Mutating a nanobody against a Microbacterium DUF2188 protein

The target, a DUF2188 domain-containing protein from Microbacterium: MNITWKQADHDVYVATRDGEYAGFVAVDGASHVLHDRHSRRLGSYPSLSAARSALESFGAPASASAHRPRRSARSRRRPSTARSR

The starting nanobody: QVQLQESGGGSVQAGGSLRLSCVASGSGLSIILADWYRQAPGKQRELVAGIFVDGYAHYGDFVKGRFTISRDNAKNTVYLQMDSLKPEDTAVYYCAAYIRVRGRPRETYWGHGTQVTVSS

Predicted starting complex, target first:
């Protein structure tokens, strides 16, 4: 999970994920408006930290939250762990 | 009020070059991010390139170093230099810009598109 941020203007922060452009946040008053790499609004957040965390969630593999690759929808004996690499 | 106008499209042979321009007109505006998109018939619109106010540029994977985006802030103009054109680059090219206008919320504006046709 390698999102890097830089400031492109006093109120604009640009994200790259693994070296590839991933979107930006524009600060509009108290709102921190997250945009994807196609400049579509993904959401509005109360802080830059919240907007950054949200972008990480949009890019997260489903297995990171689901944790069960192919078989394991329901067994409690094995925690599901899909490892992306 | 704010309008984006693309120009520079046309027909060229494969291997040729074109330079697209996108001019933003209006008072008190500042282009924060300008993008070029393209859309061929029957295909999804895809990002070609974008450039932020600080000059940071990014490109779609298919560009592979063939296109260069640049901007002239004094003229509110964004350029796309397209070299080594291939027939697959045939599409309508659109300028889109996230613009701050004094006294108004920031929003994205779109141009009407310019046709680029690359023949063998």
């Amino acid at each position: 999970m390698n999102i890097t941020w830089k400031q492109a203007d006093h109120d604009v922060y640009v994200a790259t994920r693994d070296g590839e452009y991933a979107g930006f946040v524009a600060v509009d008053g108290a709102s921190h408006v997250l945009h994807d790499r196609h400049s579509r609004r993904l959401g509005s957040y109360p802080s830059l930290s919240a907007a950054r965390s949200a972008l990480e969630s949009f890019g997260a593999p489903a297995s990171a939250s689901a944790h069960r690759p192919r078989r394991s929808a329901r067994s409690r004996r094995r925690p599901s762990t899909a490892r992306s690499r | 009020q704010v309008q984006l106008q693309e120009s520079g499209g046309g027909s060229v042979q494969a291997g040729g070059s074109l330079r697209l321009s996108c001019v933003a007109s209006g008072s008190g505006l500042s282009i924060i991010l300008a993008d070029w998109y393209r859309q061929a018939p029957g295909k999804q619109r895809e990002l070609v390139a974008g450039i932020f106010v600080d000059g940071y540029a990014h490109y779609g994977d298919f560009v592979k170093g063939r296109f260069t985006i640049s901007r002239d802030n004094a003229k509110n103009t964004v350029y796309l230099q397209m070299d080594s054109l291939k027939p697959e680059d045939t599409a309508v090219y659109y300028c889109a810009a996230y613009i701050r206008v004094r006294g108004r919320p920031r929003e994205t504006y779109w141009g009407h598109g310019t046709q680029v046709t690359v023949s063998s």

The site lay mostly on the target's strands, where A8, V12, V14, Y21, F24 and A26 offered a hydrophobic face. Around it were the charged K6, D9, D11 and D28 and a loop carrying R37, H38 and S39. Both chains are numbered sequentially, with no antibody scheme, and all mutations were in the binder. Every structure and effect here was computed, and none was confirmed by experiment.

Round 1. F52L+D54H+Y98R+R106Q altered CDR2 and CDR3. F52 had covered the target's A8, V12, V14, Y21 and F24, and Y98 had touched A26. D54 had formed a salt bridge with target K6, and R106 with D11 and D28. Predicted binding went down sharply. No reliable complex emerged, and the loss could not be assigned to any one mutation.

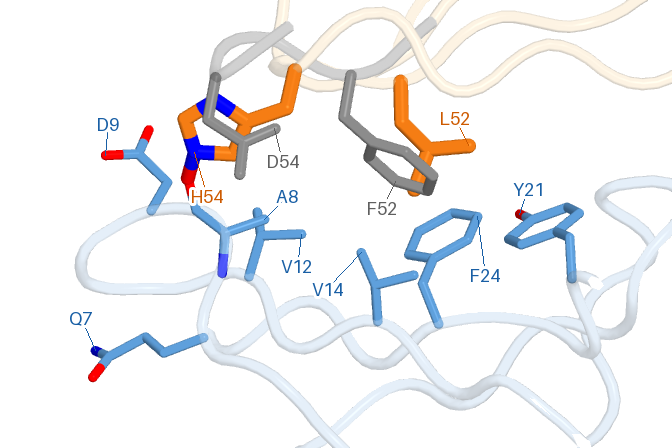
F52L and D54H near target A8, V12, V14 and F24, with old side chains gray, new ones orange and target residues blue. In every panel, a dashed line is a polar contact in that particular model; a bond that most other predictions lack is treated as absent in the text.

Round 2. D54Y+Y56R+Y98D+T108I replaced the partners of target K6 and A26, along with T108, which had no stable contact. Y56 had lain against K6, V14 and Y21. The set likely made a far looser binder than the running best. Its placement was uncertain, but trading an acid for a base near K6 may have contributed.

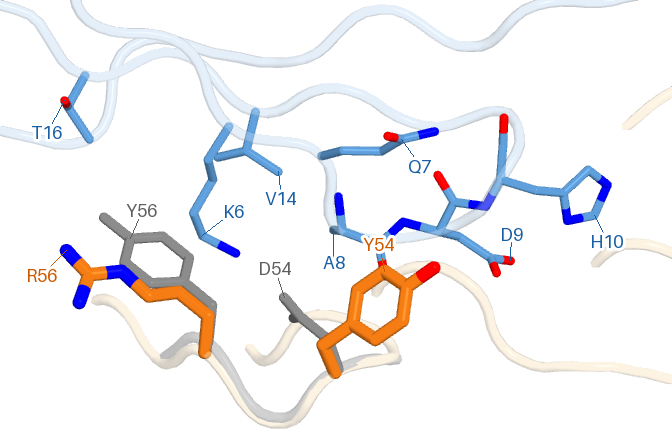
Y56R and D54Y, overlaid on the earlier pose, near target K6, A8 and V14.

Round 3. H58R replaced a CDR2 histidine that rested on target Y21. The change hurt predicted binding. Arginine still reached Y21, though a flexible, charged chain may have suited the tyrosine less well than a flat ring.

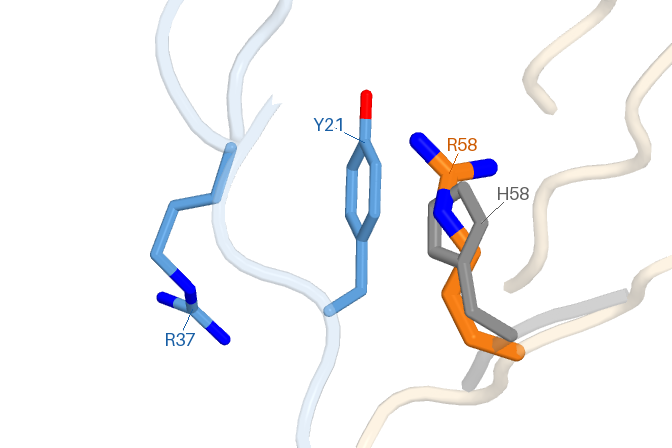
H58R beside target Y21 and R37.

Round 4. Y56F removed the hydroxyl from the ring lying against target K6, V14 and Y21. Predicted binding stayed about level. Phenylalanine kept those neighbors and added T16, suggesting that the hydroxyl contributed little.

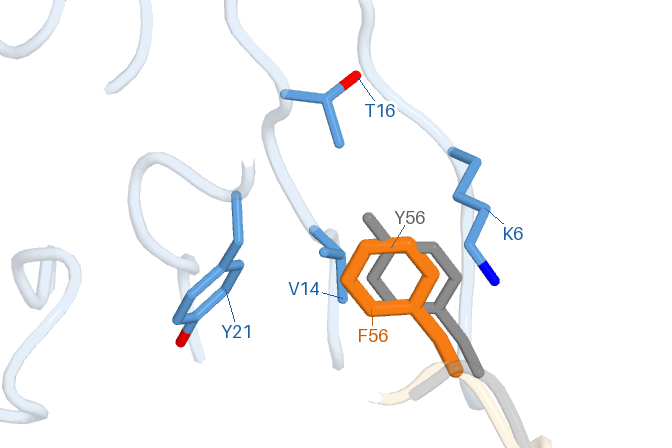
Y56F among target K6, V14, T16 and Y21.

Round 5. H58I put a branched aliphatic residue in place of the ring on target Y21. This likely made a looser binder. I58 still touched Y21, and the binder's framework L47 joined it, so hydrophobic contact alone apparently did not replace the ring.

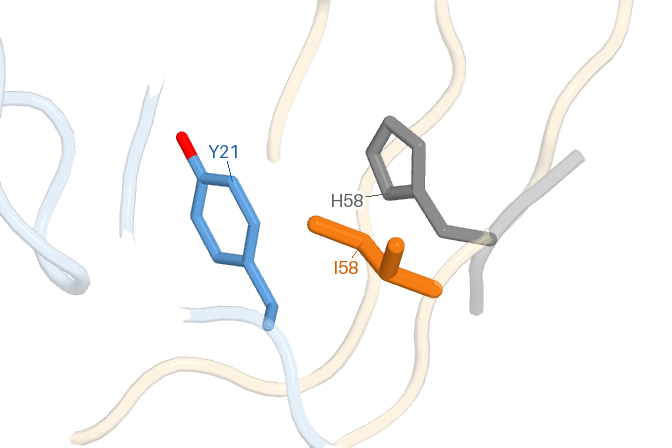
H58I beside target Y21.

Round 6. D35N+Y56K+Y59F+Y98R included CDR1's D35, which had hydrogen-bonded to target S39, and Y59, which had grazed R37. Y56 and Y98 had rested on the strands. The combination badly hurt predicted binding. Without a dependable model of the complex, the cause remained open.

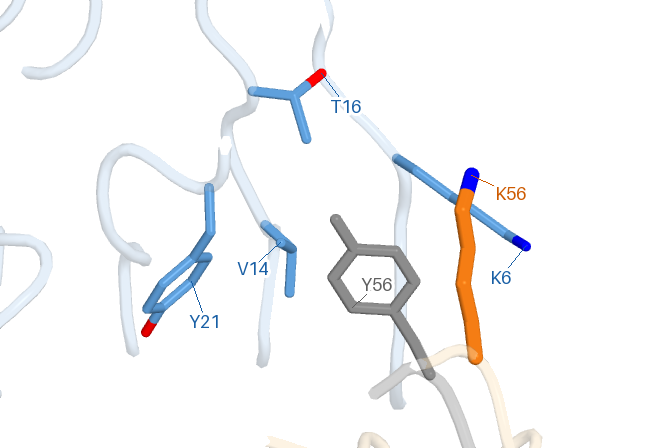
Y56K near target K6, V14, T16 and Y21.

Round 7. F52Y added a hydroxyl to the ring covering target A8, V12, V14, Y21 and F24. Predicted binding fell steeply, and no credible arrangement was found. Burying a polar group in this hydrophobic patch was probably costly, and the extra length may not have fitted.

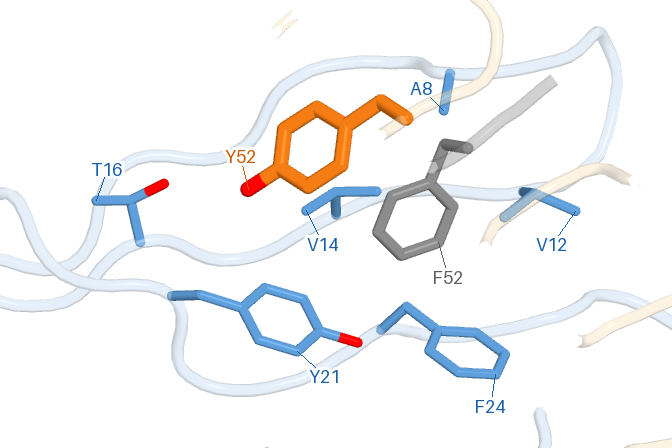
F52Y among target A8, V12, V14, Y21 and F24.

Round 8. V53M lengthened a CDR2 side chain that sat against target D9. It likely loosened binding relative to the running best. The binder shifted and methionine only brushed D9, suggesting that a compact residue fitted better.

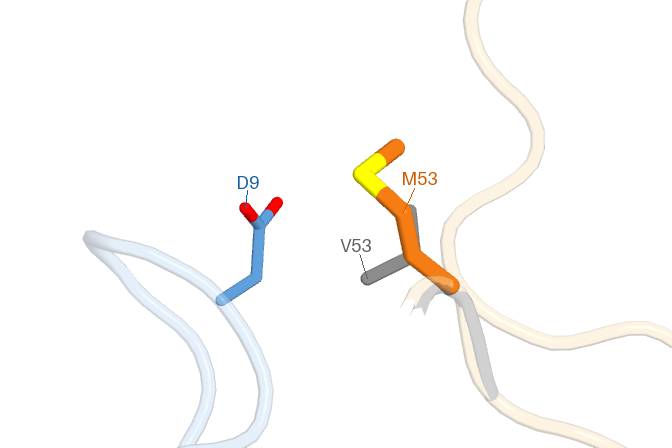
V53M near target D9, with the old binder overlaid on the new pose.

Round 9. L33Y enlarged the CDR1 residue touching target F24. The change hurt predicted binding. Tyrosine still met F24, so the contacts did not explain the loss, although bulk or polarity might have.

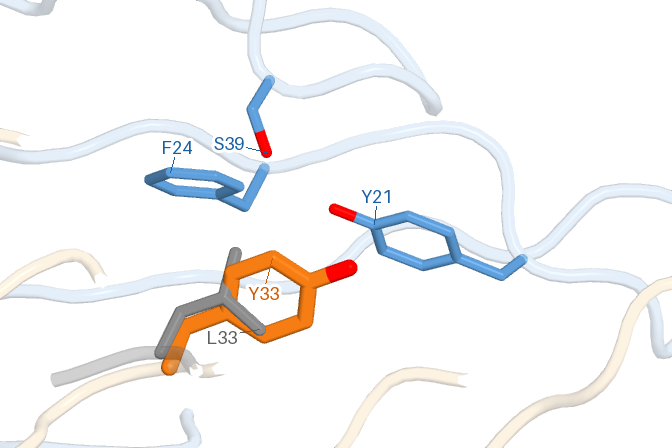
L33Y near target Y21, F24 and S39.

Round 10. H58F exchanged the imidazole on target Y21 for a phenyl ring. Predicted binding went up, and this became the running best. The partner was still Y21. Given the arginine and isoleucine results, ring-to-ring packing seemed to be what this position favored.

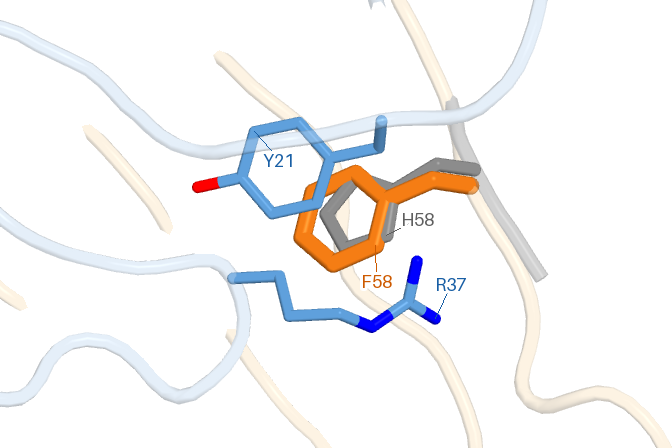
H58F beside target Y21 and R37.

Round 11. D35S+Y56F+F58H+R106Q shortened the partner of target S39, trimmed Y56 beside V14 and returned histidine to Y21. It also removed R106, which had bonded to target D11 and the V27 backbone. The set likely made a tighter binder and was carried forward whole. S35 and Q106 held no lasting contacts, but elsewhere in CDR3, Y98 gained target H35, R104 formed a salt bridge with D28, and P105 settled on A26. This rearrangement may have outweighed the lost bonds, though no single mutation could be credited.

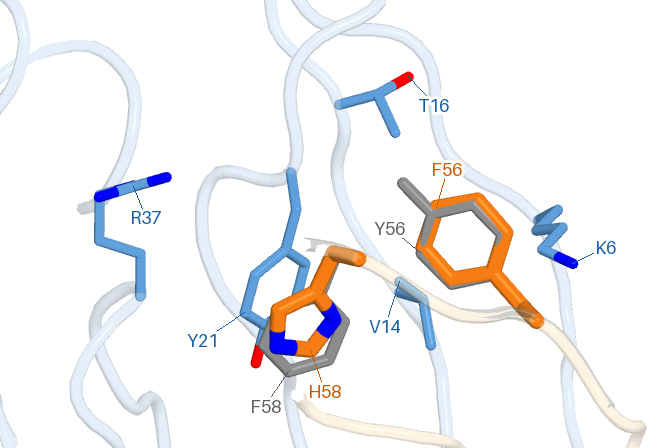
Y56F and F58H near target V14, T16 and Y21.

Round 12. L33N+Y98N+R100S+G103D placed small polar or acidic residues in CDR1 and CDR3. L33 had touched target F24, and Y98 had covered F24, A26 and H35. R100 had paired with D9 and D11, while G103 skimmed D11. The changes greatly hurt predicted binding and left the binder's position unresolved. Uncovering F24 and bringing an acid toward D11 were both plausible causes.

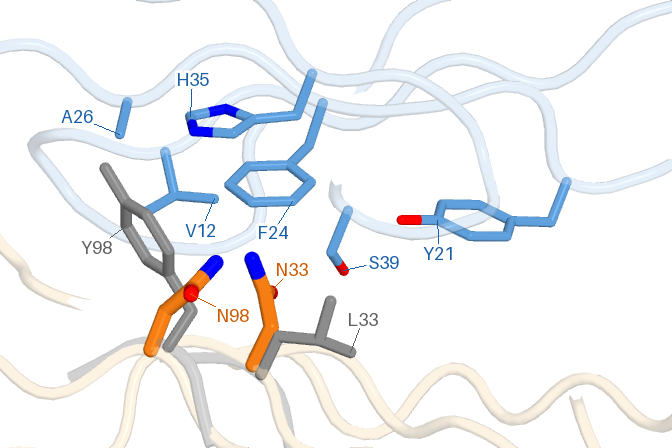
Y98N and L33N, overlaid on the earlier pose, near target F24, A26 and H35.

Round 13. I32T+S35D+V101L+Q106S changed CDR1's I32, which lay on target V12, and residues that had no persistent contact. Predicted binding dropped a long way. T32 still met V12 and D35 regained target S39, but R104 lost its bridge to D28 and P105 left A26. The restored hydrogen bond apparently could not offset the other changes.

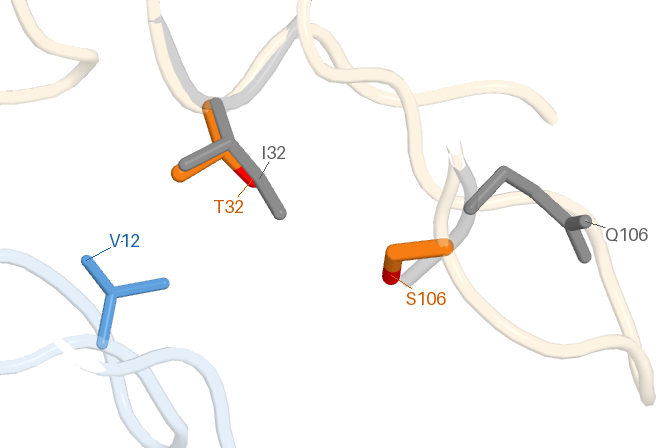
I32T and Q106S, with target V12.

Round 14. R100F removed the CDR3 arginine paired with target D9 and D11. It likely left the binder neither tighter nor looser. F100 lay against D11, V12 and A26, while P105 lost A26. New packing seemed roughly to compensate for the salt bridges.

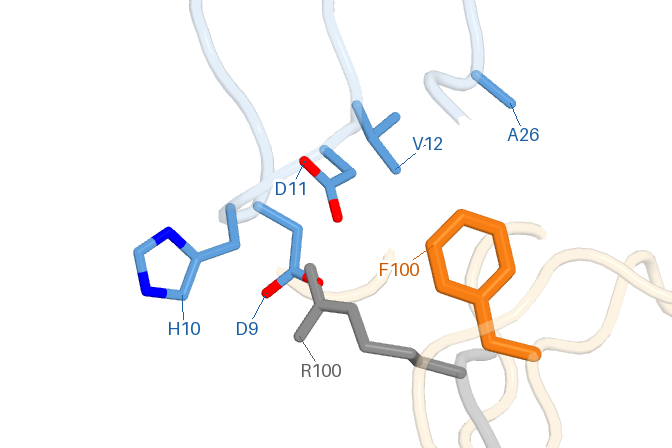
R100F near target D9, D11, V12 and A26.

Round 15. F56K replaced the ring on target V14, T16 and Y21 with lysine. The change was about neutral for predicted binding. K56 sat near the like-charged target K6, and the binder's D54 and R104 lost their salt bridges. Framework Y37, however, gained backbone hydrogen bonds to target R37 and S39, perhaps balancing those losses. The tolerance also suggested that Y56K alone did not explain round 6.

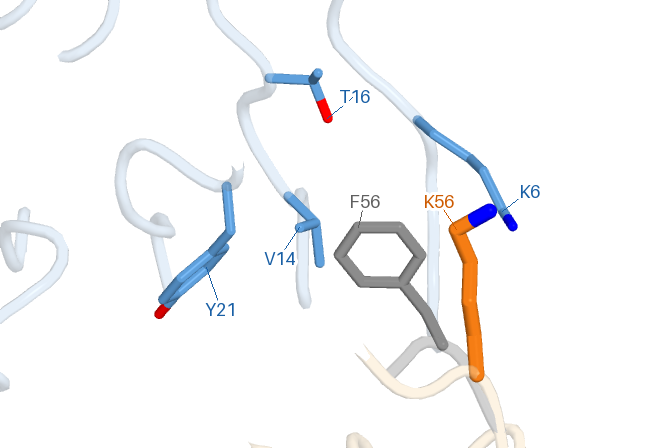
F56K near target K6, V14, T16 and Y21.

Round 16. V53P put proline in place of the valine against target D9. Predicted binding rose, making this the running best. P53 kept D9, and neighboring F52 recovered a contact with target A8 that had lapsed in round 11. Compact and rigid, proline may have held CDR2 in a shape that seated F52 well.

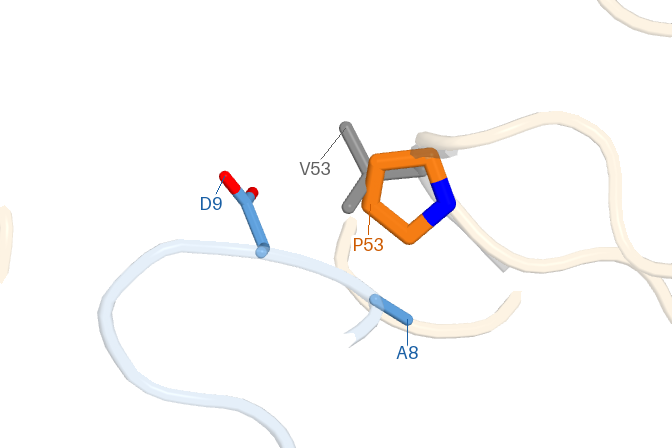
V53P near target A8 and D9, with the old binder overlaid on the new pose.

Round 17. F52I+P53M+Y98M+R104N replaced the rings on the hydrophobic face, the proline at target D9 and the arginine paired with D28. The set likely made a much looser binder. The binder moved, I52 lacked the old contacts with V12, Y21 and F24, and N104 found no regular partner. Poorer coverage of the face was a probable factor, though the mutations could not be separated.

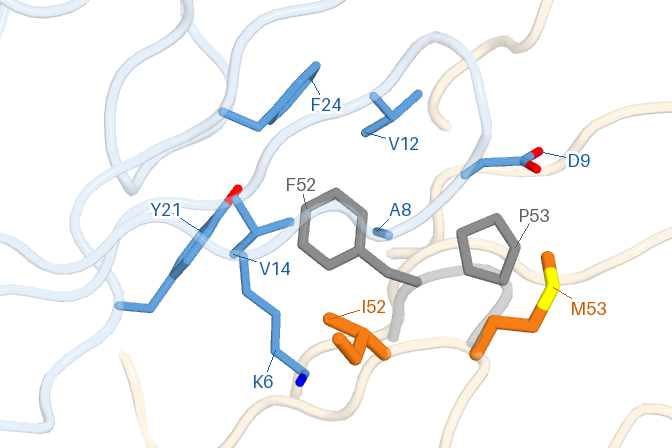
F52I and P53M near target A8, D9, V12 and V14.

Round 18. P105A shrank the CDR3 residue resting on target A26 and D28. The change hurt predicted binding. Alanine hardly reached either, so the proline ring had probably supplied packing and may also have stiffened the loop.

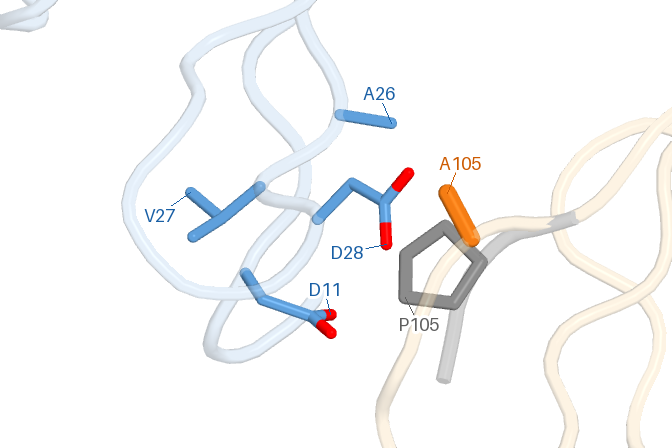
P105A near target A26 and D28.

Round 19. F52W enlarged the ring over target A8, V12, V14, Y21 and F24. Predicted binding went down. The binder shifted, W52 lay instead against K6, V14 and T16, and P53 lost D9. The indole seemed too large for the space that phenylalanine had filled.

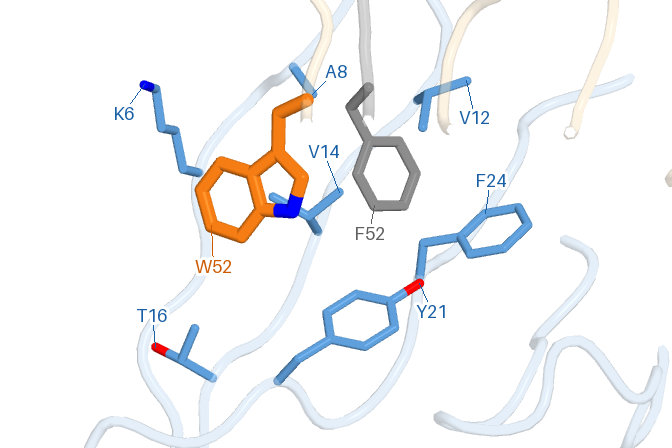
F52W near target K6, V14, T16 and F24.

The best design overall came from round 16. It differed from the start by D35S+V53P+Y56F+R106Q and was predicted to bind far better, with a confidently modelled interface.

Its sequence: QVQLQESGGGSVQAGGSLRLSCVASGSGLSIILASWYRQAPGKQRELVAGIFPDGFAHYGDFVKGRFTISRDNAKNTVYLQMDSLKPEDTAVYYCAAYIRVRGRPQETYWGHGTQVTVSS

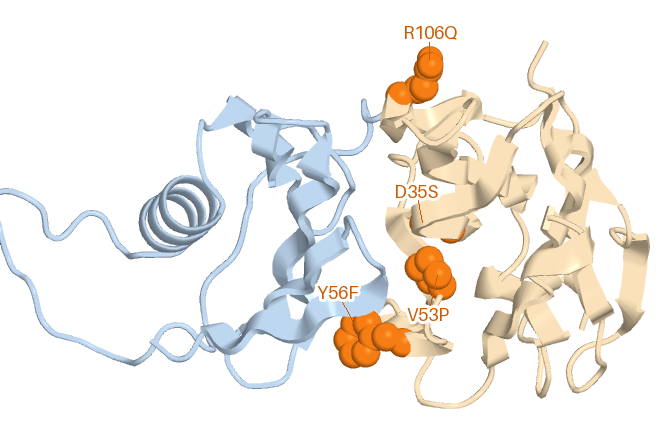
The final complex, with the target pale blue, the binder pale orange and side chains that differ from the start as orange spheres.

The predictions favored, above all, phenylalanine at binder position 52, covering the target's hydrophobic face. Adding a hydroxyl there was very costly, and a larger ring also lost ground. Around it they favored proline at 53 against target D9, leucine over tyrosine at 33 against F24, and a ring at 58 against Y21. Phenylalanine beat histidine at 58 when tested alone, although the final design carried histidine. In CDR3, proline was preferred to alanine at 105, against target A26 and D28.

The final model also placed binder I32 on target V12, Y98 on F24, A26 and H35, D54 with K6, and R104 with D28, but none of these positions was mutated alone. Positions 56 and 100 accepted either aromatic or basic side chains, and the original polar contacts at 35 and 106 could be given up as part of a set. The predictions argued against a long side chain at 53, a non-aromatic one at 58, and combinations that stripped hydrophobic cover from the target's strands.